# Antibody substitutions against a DUF493 protein

The target is a DUF493 domain-containing protein from Chloroflexota.

Target sequence (residues named without a prefix): MTEVDKSELRYPIVFPIKVIGLDEPDFEDFAVEIVRRHVPELLEENILSRLSSGEKYRSVSFQFIAESRAQVDELYAELTSHKRVLMIL

Starting antibody Fv (heavy chain H: and light chain L:, each numbered sequentially): VH: QVQLVQSGAEVKKPGASVKVSCKASGYTFTSAVMEWVRQAPRQGLEWMGEIDNYSGDTRLNQKFKDRVTMTRDTSTSTVYMELSSLRSEDTAVYYCARNLGILIGDYWGQGTLVTVSS VL: DIVMTQTPLSLSVTPGQPASISCRSSQSLLQPDGDNLLYWYLHKPGQPPQLLIYEASYRFSGVPDRFSGSGSGTDFTLKISRVEAEDVGVYYCMQSYEYPYTFGGGTKVEIK

Predicted starting complex, target first:
Amino acid sequence: MTEVDKSELRYPIVFPIKVIGLDEPDFEDFAVEIVRRHVPELLEENILSRLSSGEKYRSVSFQFIAESRAQVDELYAELTSHKRVLMIL
Amino acid sequence: QVQLVQSGAEVKKPGASVKVSCKASGYTFTSAVMEWVRQAPRQGLEWMGEIDNYSGDTRLNQKFKDRVTMTRDTSTSTVYMELSSLRSEDTAVYYCARNLGILIGDYWGQGTLVTVSS
Amino acid sequence: DIVMTQTPLSLSVTPGQPASISCRSSQSLLQPDGDNLLYWYLHKPGQPPQLLIYEASYRFSGVPDRFSGSGSGTDFTLKISRVEAEDVGVYYCMQSYEYPYTFGGGTKVEIK
Repeated sequence: MTEVDKSELRYPIVFPIKVIGLDEPDFEDFAVEIVRRHVPELLEENILSRLSSGEKYRSVSFQFIAESRAQVDELYAELTSHKRVLMIL
Repeated sequence: QVQLVQSGAEVKKPGASVKVSCKASGYTFTSAVMEWVRQAPRQGLEWMGEIDNYSGDTRLNQKFKDRVTMTRDTSTSTVYMELSSLRSEDTAVYYCARNLGILIGDYWGQGTLVTVSS
Repeated sequence: DIVMTQTPLSLSVTPGQPASISCRSSQSLLQPDGDNLLYWYLHKPGQPPQLLIYEASYRFSGVPDRFSGSGSGTDFTLKISRVEAEDVGVYYCMQSYEYPYTFGGGTKVEIK
């Protein structure tokens, strides 16, 4: 969690997000595909996937250049439209 | 391979300024944040601030806000930390460290000793 | 600023024995997903710090499995199940929950 809320950010900026869902075989690929639609230049080095401490949930973290508030809002809207996405941080 | 290579040791007098460089290679410079951390003799680690390598935006520890400036040059993949109005208590090893969001300090520079003495 | 308090200040450990280091924060570091913004580093003499544990409990790539992190909220622990000579150095916790990022005072681990 950052100390600065999204409304105070000066774009463009390096922006982190964490996408959480059940640990299913294709969840990482699913999350990456959505993020790449909004960030076509997303790099492998900026993706980190890991199991939660209870080994039930998969957390996929991204860090990318966010060009505008609108880009971030559209990404969040698409992610939250999917039931497989349980939480975004 | 990711590398962070810092400029060499410096000896300064009180009241002077020092500018430490940190050249990055082996990854996409502009997709990361760079942290600056120092350690004075017989003391712990102290966070100085960070810079967004894409935008140039900074977050500075208010302890240093008026004396520290951080910049970057995307064409050379280099960040700079400048500390002005040096005091003897600024004698420390200064480190740059990469921040990839969740992974903070996965790679560190070798450190730059700055000695401030009259 | 979030104050990070480490105990003990130093440990002298017989090789092969366990070690445990405590880190306490003045505020909760807990995120909504159940992870904590708490990091552990080892600073060996003559080397830069190295990341051991990220987000309180996740071992960084290449770190031996004798290192483990645990805890949540304000109380965190780093454990070394069997201390080896290469583990000597000063261990630091750090929080990234809010600016400025702050470190604990450090715990020196030595072999006796």

All structures and binding effects here are computed predictions, not measurements.

## 1. L:proline 32 to leucine

I'd call L:proline 32 to leucine neutral for predicted binding. Both side chains rest against Leu89 from CDR-L1, which suggests that either nonpolar residue suits this spot. Elsewhere, L:Ser96 gains a backbone hydrogen bond with Met1. The start remains the best design so far.

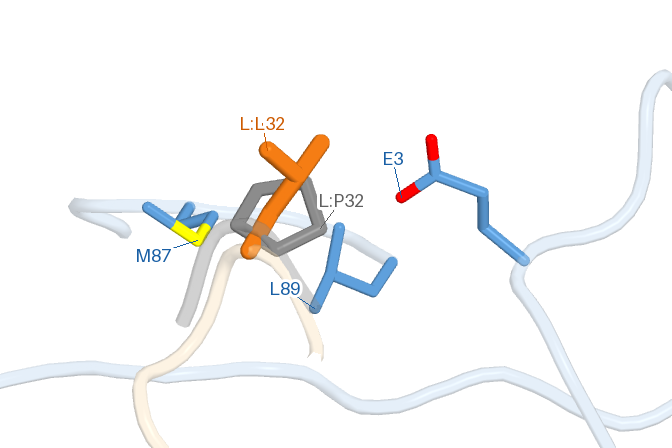
L:proline 32 to leucine, with the old side chain in gray, the new one in orange, and target Glu3, Met87 and Leu89 in blue. In every panel, a dashed line is a polar contact in that particular model; the text counts only contacts that most of the models share.

## 2. H:asparagine 99 to arginine

For the H:asparagine 99 to arginine candidate, we'd expect binding on par with the best design so far. In CDR-H3, the backbone hydrogen bond to Gln63 gives way to a glancing contact, and L:Leu37 leaves Met1. The contacts do not explain why these losses are tolerated. Asparagine stays.

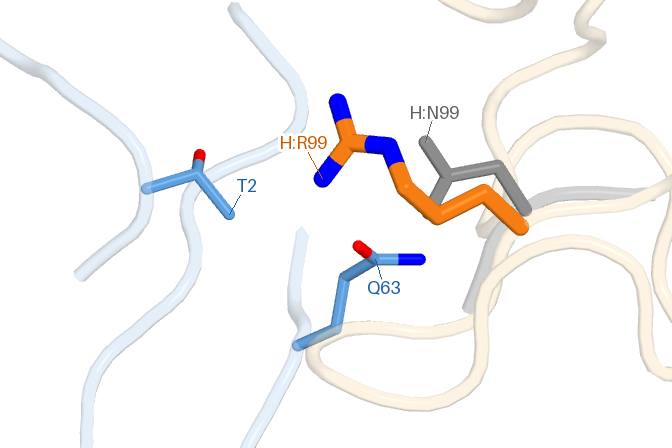
H:asparagine 99 to arginine, with target Thr2 and Gln63.

## 3. L:aspartate 33 to tryptophan

The model says L:aspartate 33 to tryptophan weakens the interface. This CDR-L1 aspartate forms a salt bridge with Lys18 and lies against Leu89. Tryptophan is bulky and cannot supply the charge. That is a plausible cause, although the candidate cannot be placed reliably on the target. We keep aspartate.

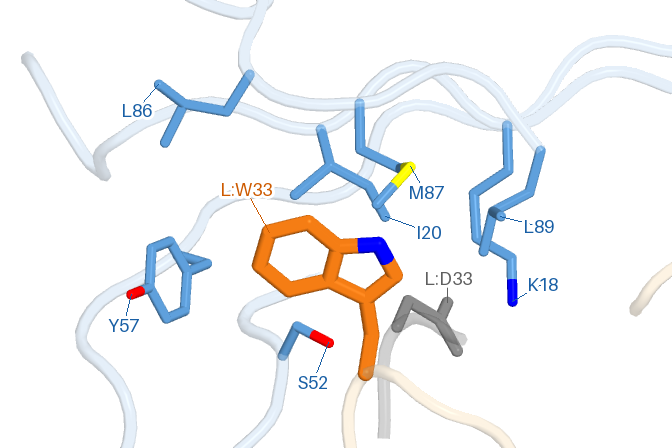
L:aspartate 33 to tryptophan, with target residues including Lys18, Ile20 and Leu89.

## 4. H:aspartate 52 to asparagine

Relative to the best design so far, H:aspartate 52 to asparagine makes the predicted interaction weaker. From CDR-H2, aspartate contacts Ile13 and Val14 and hydrogen-bonds to the Val14 backbone. Asparagine is nearly the same size, so its neutral amide may simply be a poorer acceptor than the carboxylate. Its own contacts are uncertain, and aspartate stays.

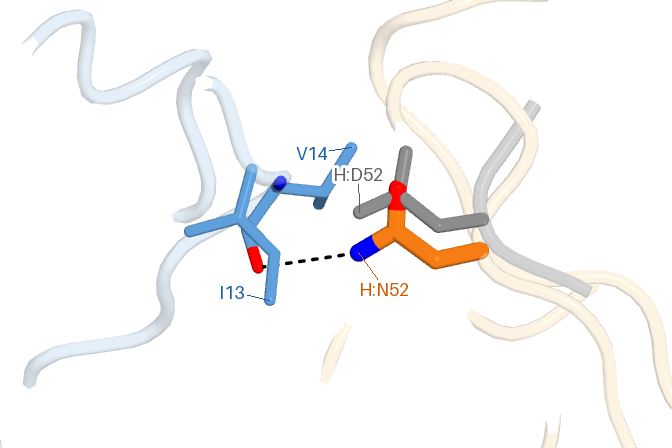
H:aspartate 52 to asparagine, with target Ile13 and Val14.

## 5. H:tyrosine 27 to asparagine and H:glycine 101 to glutamate

With H:tyrosine 27 to asparagine and H:glycine 101 to glutamate, predicted binding weakens. H:Tyr27 in CDR-H1 only grazes Glu45, while H:Gly101 in CDR-H3 bonds to Gln63 through its backbone. A side chain might crowd that close approach, or losing the aromatic ring might unsettle CDR-H1. The candidate has no dependable placement and the substitutions cannot be separated. Neither is kept.

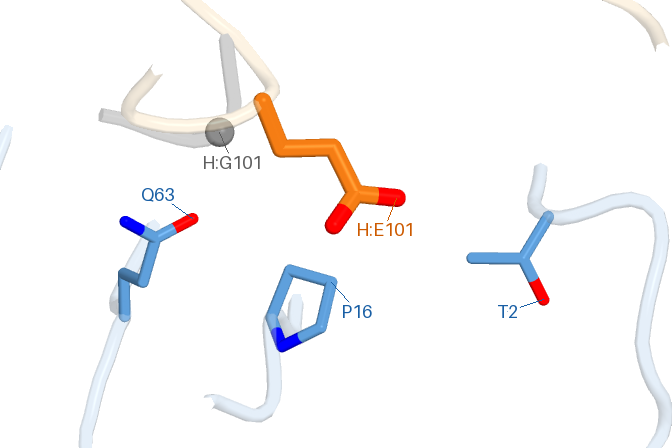
H:glycine 101 to glutamate, laid onto the earlier design's pose, with target Thr2, Pro16 and Gln63.

## 6. L:glutamate 55 to tryptophan

Introduced into this binder, L:glutamate 55 to tryptophan is a predicted setback. The CDR-L2 glutamate forms salt bridges with Lys18 and Arg50. Where tryptophan would sit is unclear, but removing an acid from this basic patch probably accounts for the loss. We continue with the starting design.

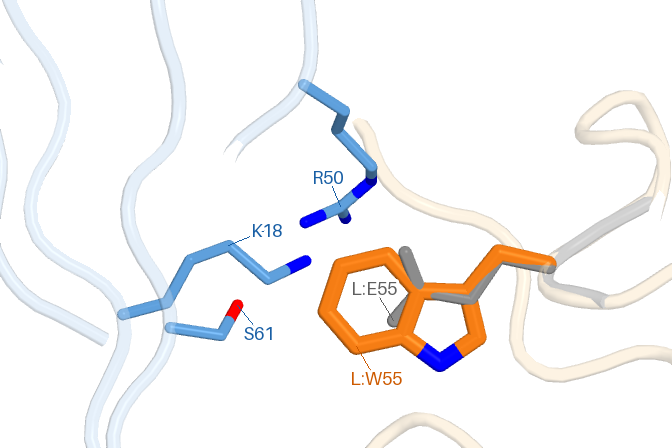
L:glutamate 55 to tryptophan, laid onto the earlier design's pose, with target Lys18, Arg50 and Ser61.

## 7. H:valine 33 to asparagine and H:aspartate 57 to alanine

I'd call H:valine 33 to asparagine with H:aspartate 57 to alanine neutral for modelled binding. In CDR-H1, valine's packing against Val14 becomes a light touch on Val14 and Gln63. In CDR-H2, alanine gives up the salt bridge to Arg10 and finds no lasting partner. That bridge appears dispensable, but the pair offers no gain and is not adopted.

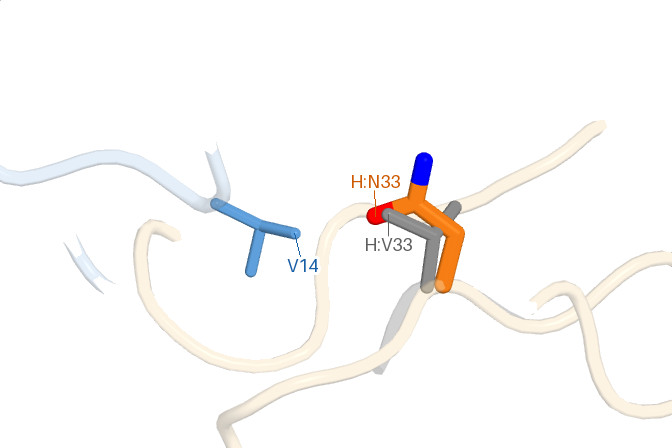
H:valine 33 to asparagine, with target Val14.

## 8. H:serine 31 to histidine

For the H:serine 31 to histidine candidate, we'd expect much stronger binding than for the best design so far. This CDR-H1 serine hydrogen-bonds to Asn46. Histidine instead packs against Leu43 and Ile65, while preserving the backbone bond to Gln63.

The ring probably covers a hydrophobic patch that serine is too small to reach. This seems to outweigh losing serine's bond and, elsewhere, the bond from L:Gln31 to the Met1 backbone. We carry histidine forward.

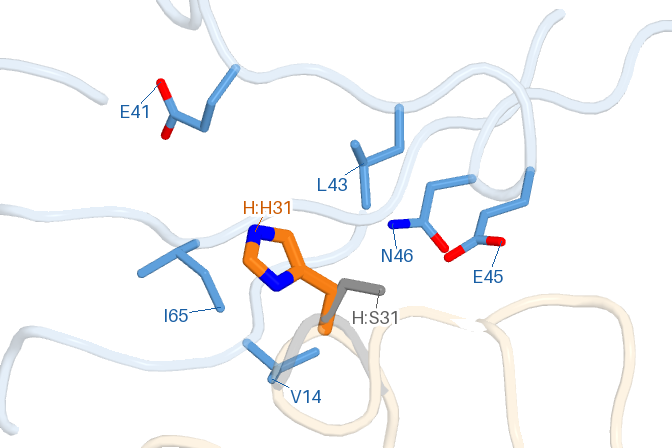
H:serine 31 to histidine, with target residues including Leu43, Asn46 and Ile65.

## 9. H:isoleucine 102 to threonine

The model says H:isoleucine 102 to threonine strengthens the interface. In CDR-H3, isoleucine lies against Leu48, Arg50 and Ser61. Threonine keeps the Leu48 contact and hydrogen-bonds to Ser61, though neither it nor L:Tyr54 now packs against Arg50.

Threonine likely matches this mixed surface, offering a methyl group to the leucine and a hydroxyl to the serine. It joins H:His31 in the best design so far.

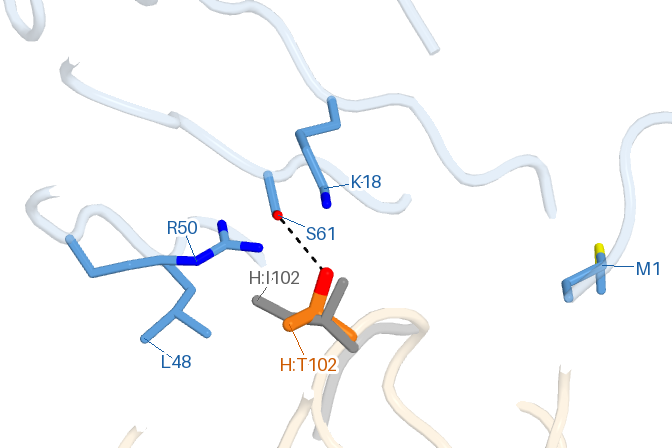
H:isoleucine 102 to threonine, with target residues including Leu48, Arg50 and Ser61.

## 10. H:glutamate 50 to tyrosine and H:leucine 100 to tyrosine

Relative to the best design so far, H:glutamate 50 to tyrosine with H:leucine 100 to tyrosine makes the computed interaction much weaker. H:Glu50 in CDR-H2 has no consistent target contact, and H:Leu100 in CDR-H3 only brushes Glu45, Asn46 and Gln63. The large rings might disturb the loops, but the candidate's placement is uncertain and the contacts give no explanation. Both substitutions are dropped.

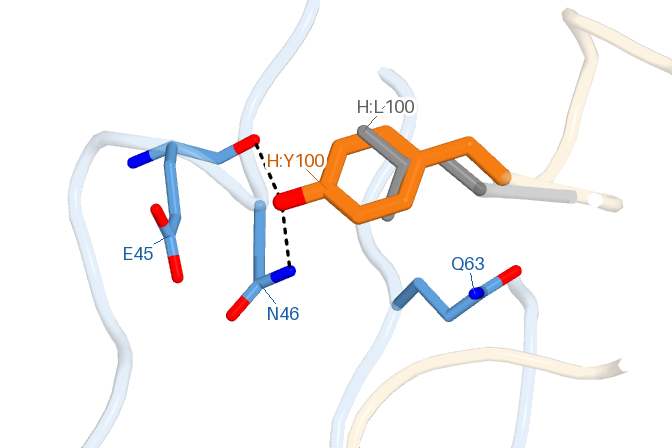
H:leucine 100 to tyrosine, with target Glu45, Asn46 and Gln63.

## 11. H:leucine 100 to glycine and L:serine 96 to leucine

With H:leucine 100 to glycine and L:serine 96 to leucine, predicted binding weakens sharply. Of the leucine's faint contacts, H:Gly100 retains only Gln63. In CDR-L3, L:Ser96 skims Met1 and Thr2, whereas L:Leu96 makes a backbone hydrogen bond with Met1. L:Gln31 loses a bond to Lys18 present in the best design so far.

Together with the previous candidate, this hints that H:Leu100 supports the shape of its loop, although neither tests it alone. We keep neither substitution.

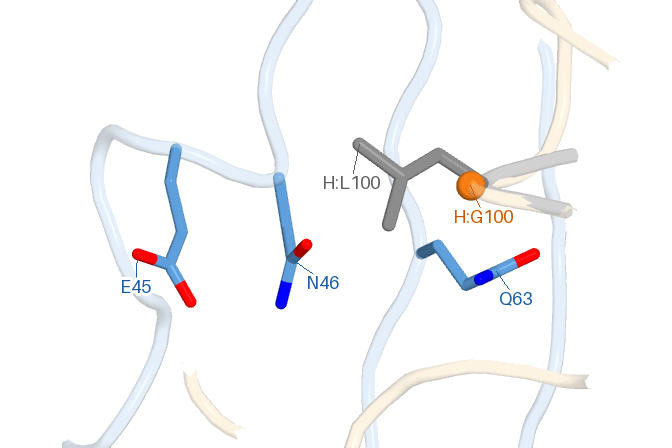
H:leucine 100 to glycine, with target Glu45, Asn46 and Gln63.

## 12. H:histidine 31 to glutamine

Introduced into this binder, H:histidine 31 to glutamine is a setback for predicted binding. Glutamine preserves the packing against Leu43 and Ile65 and the backbone bond to Gln63, and even adds a hydrogen bond to Asn46. The contacts alone therefore do not explain the loss. Perhaps a rigid ring fits the patch better than a flexible amide side chain. Histidine stays.

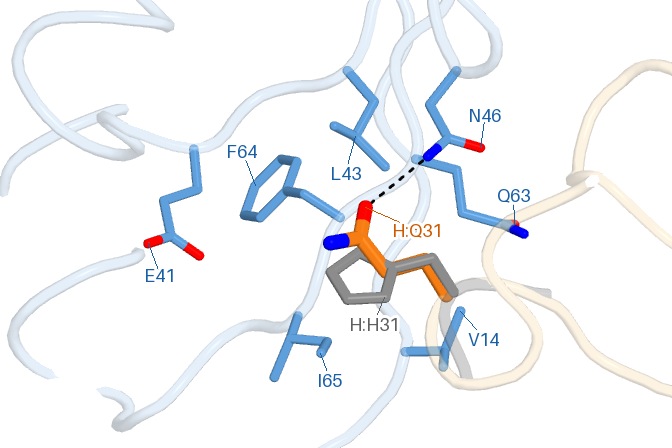
H:histidine 31 to glutamine, with target residues including Leu43, Asn46, Gln63 and Ile65.

## 13. L:tyrosine 54 to arginine

I'd call L:tyrosine 54 to arginine a heavy loser for predicted binding. This framework position still contacts Leu48, but now puts a positive charge beside Arg50. H:Thr102 loses its hold on Leu48 and Ser61, and L:Tyr58 leaves Ser52. Repulsion plausibly rearranges the neighborhood, and a new salt bridge from L:Asp33 to Arg50 does not compensate. We retain tyrosine.

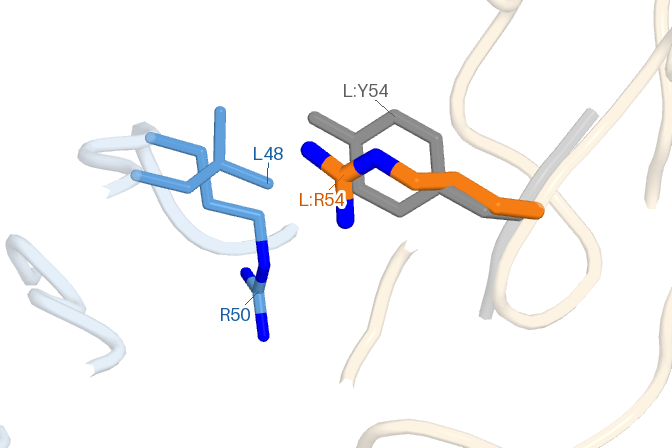
L:tyrosine 54 to arginine, with target Leu48 and Arg50.

## 14. L:aspartate 33 to glycine

For the L:aspartate 33 to glycine candidate, we'd expect far weaker binding than for the best design so far. Aspartate pairs with Lys18 and rests against Ile20 and Leu89. With glycine, the antibody sits differently and this position merely grazes Leu48 and Ser49. Both a large and a tiny uncharged replacement fare poorly, which suggests that the charge matters. Aspartate stays.

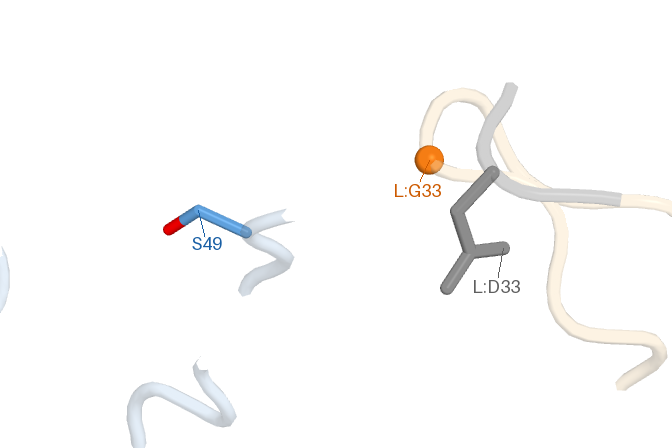
L:aspartate 33 to glycine, with the old binder laid onto the new pose and target Ser49 shown.

## 15. H:alanine 32 to serine and L:proline 32 to serine

The model says H:alanine 32 to serine with L:proline 32 to serine greatly weakens the interface. The antibody adopts another orientation. In CDR-H1, slight contacts with Val14 and Gln63 shift to Lys56 and Tyr57. In CDR-L1, proline's packing against Met87 and Leu89 gives way to a brush with Ser49 and Arg50. Losing that nonpolar contact could matter, but this pair cannot tell us which substitution is responsible. We set the candidate aside.

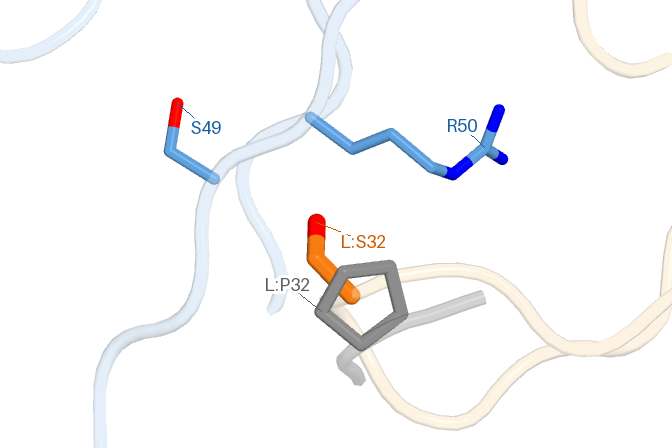
L:proline 32 to serine, with the old binder laid onto the new pose and target Ser49 and Arg50 shown.

## 16. H:alanine 32 to serine and L:glutamate 98 to glutamine

Relative to the best design so far, H:alanine 32 to serine with L:glutamate 98 to glutamine makes the predicted interaction stronger. Like their predecessors, H:Ser32 only skims Val14 and Gln63, and L:Gln98 in CDR-L3 only skims Thr2.

The changes lie elsewhere. L:Gln31 trades its hydrogen bond to Lys18 for one to the Met1 backbone, L:Leu37 settles against Met1, and the L:Ser96 backbone bonds to Thr2. A closer fit to the target's N-terminus may explain the gain. The credit belongs to the pair, and both are carried forward.

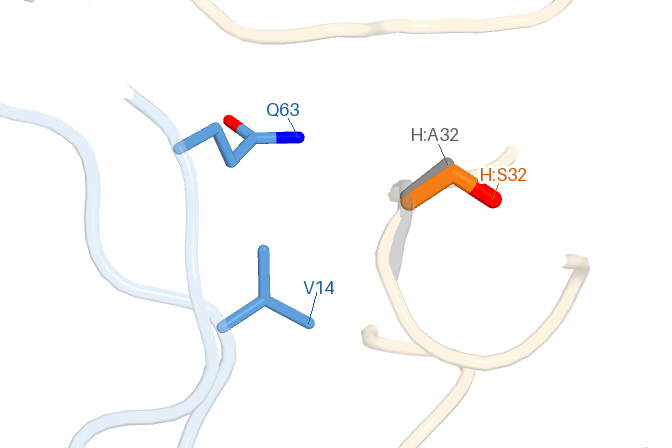
H:alanine 32 to serine, with target Val14 and Gln63.

## 17. H:histidine 31 to tyrosine and L:proline 32 to serine

With H:histidine 31 to tyrosine and L:proline 32 to serine, modelled binding falls steeply. Tyrosine keeps the backbone bonds and the contacts with Leu43 and Ile65, and adds packing against Asn46 and Phe64, but lacks histidine's hydrogen bond to Glu41. Serine scarcely reaches Met87 and Leu89, where proline packs. L:Gln31 and L:Leu37 lose their Met1 contacts, and L:Tyr97 loses its backbone bond with Glu3.

Both candidates containing L:Ser32 fare very badly, so it is a reasonable suspect, though it is never tested alone. Neither substitution is kept.

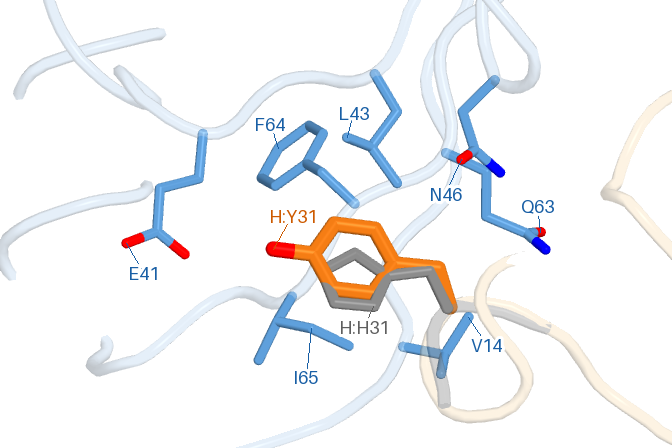
H:histidine 31 to tyrosine, with target residues including Glu41, Leu43, Phe64 and Ile65.

## The final design and what the target wants

The best design overall is candidate 16, predicted to bind far better than the start, with a confidently modelled interface. It carries H:serine 31 to histidine, H:alanine 32 to serine, H:isoleucine 102 to threonine and L:glutamate 98 to glutamine.

Final sequence: VH: QVQLVQSGAEVKKPGASVKVSCKASGYTFTHSVMEWVRQAPRQGLEWMGEIDNYSGDTRLNQKFKDRVTMTRDTSTSTVYMELSSLRSEDTAVYYCARNLGTLIGDYWGQGTLVTVSS VL: DIVMTQTPLSLSVTPGQPASISCRSSQSLLQPDGDNLLYWYLHKPGQPPQLLIYEASYRFSGVPDRFSGSGSGTDFTLKISRVEAEDVGVYYCMQSYQYPYTFGGGTKVEIK

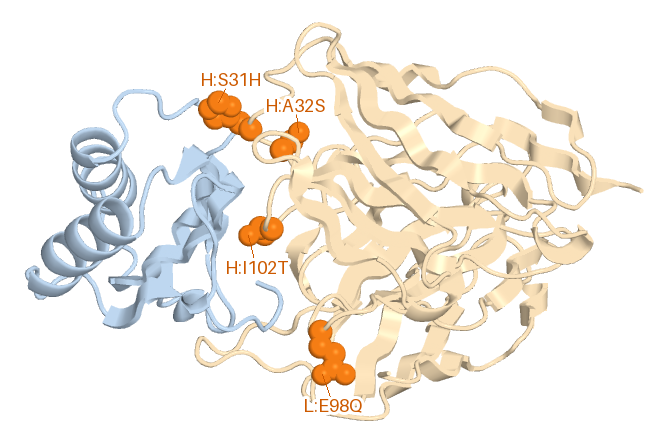
The whole final complex, with the target in pale blue, the binder in pale orange, and side chains that differ from the start as orange spheres.

On the heavy chain, the predictions favor side chains that combine packing with hydrogen bonding. H:His31 covers Leu43 and Ile65 while bonding to Glu41, and H:Thr102 serves both Leu48 and Ser61. The carboxylate of H:Asp52 is preferred to an amide at the Val14 backbone. The backbones of H:His31, H:Asn99 and H:Gly101 engage Gln63.

On the light chain, they favor acids facing the basic patch: L:Asp33 and L:Glu55 at Lys18, with L:Glu55 also reaching Arg50. The untested L:Asp35 pairs with Lys18 too. Around them, the preference is for uncharged L:Tyr54 against Leu48, a nonpolar residue such as L:Pro32 against Met87 and Leu89, and close contact of CDR-L1 and CDR-L3 with the target's N-terminus.

The predictions argue against removing the charge of L:Asp33, L:Glu55 or H:Asp52, and against placing a positive charge beside Arg50. More tentatively, since the evidence comes from paired substitutions, they discourage serine in place of L:Pro32 and large changes of size at H:Leu100 or H:Gly101.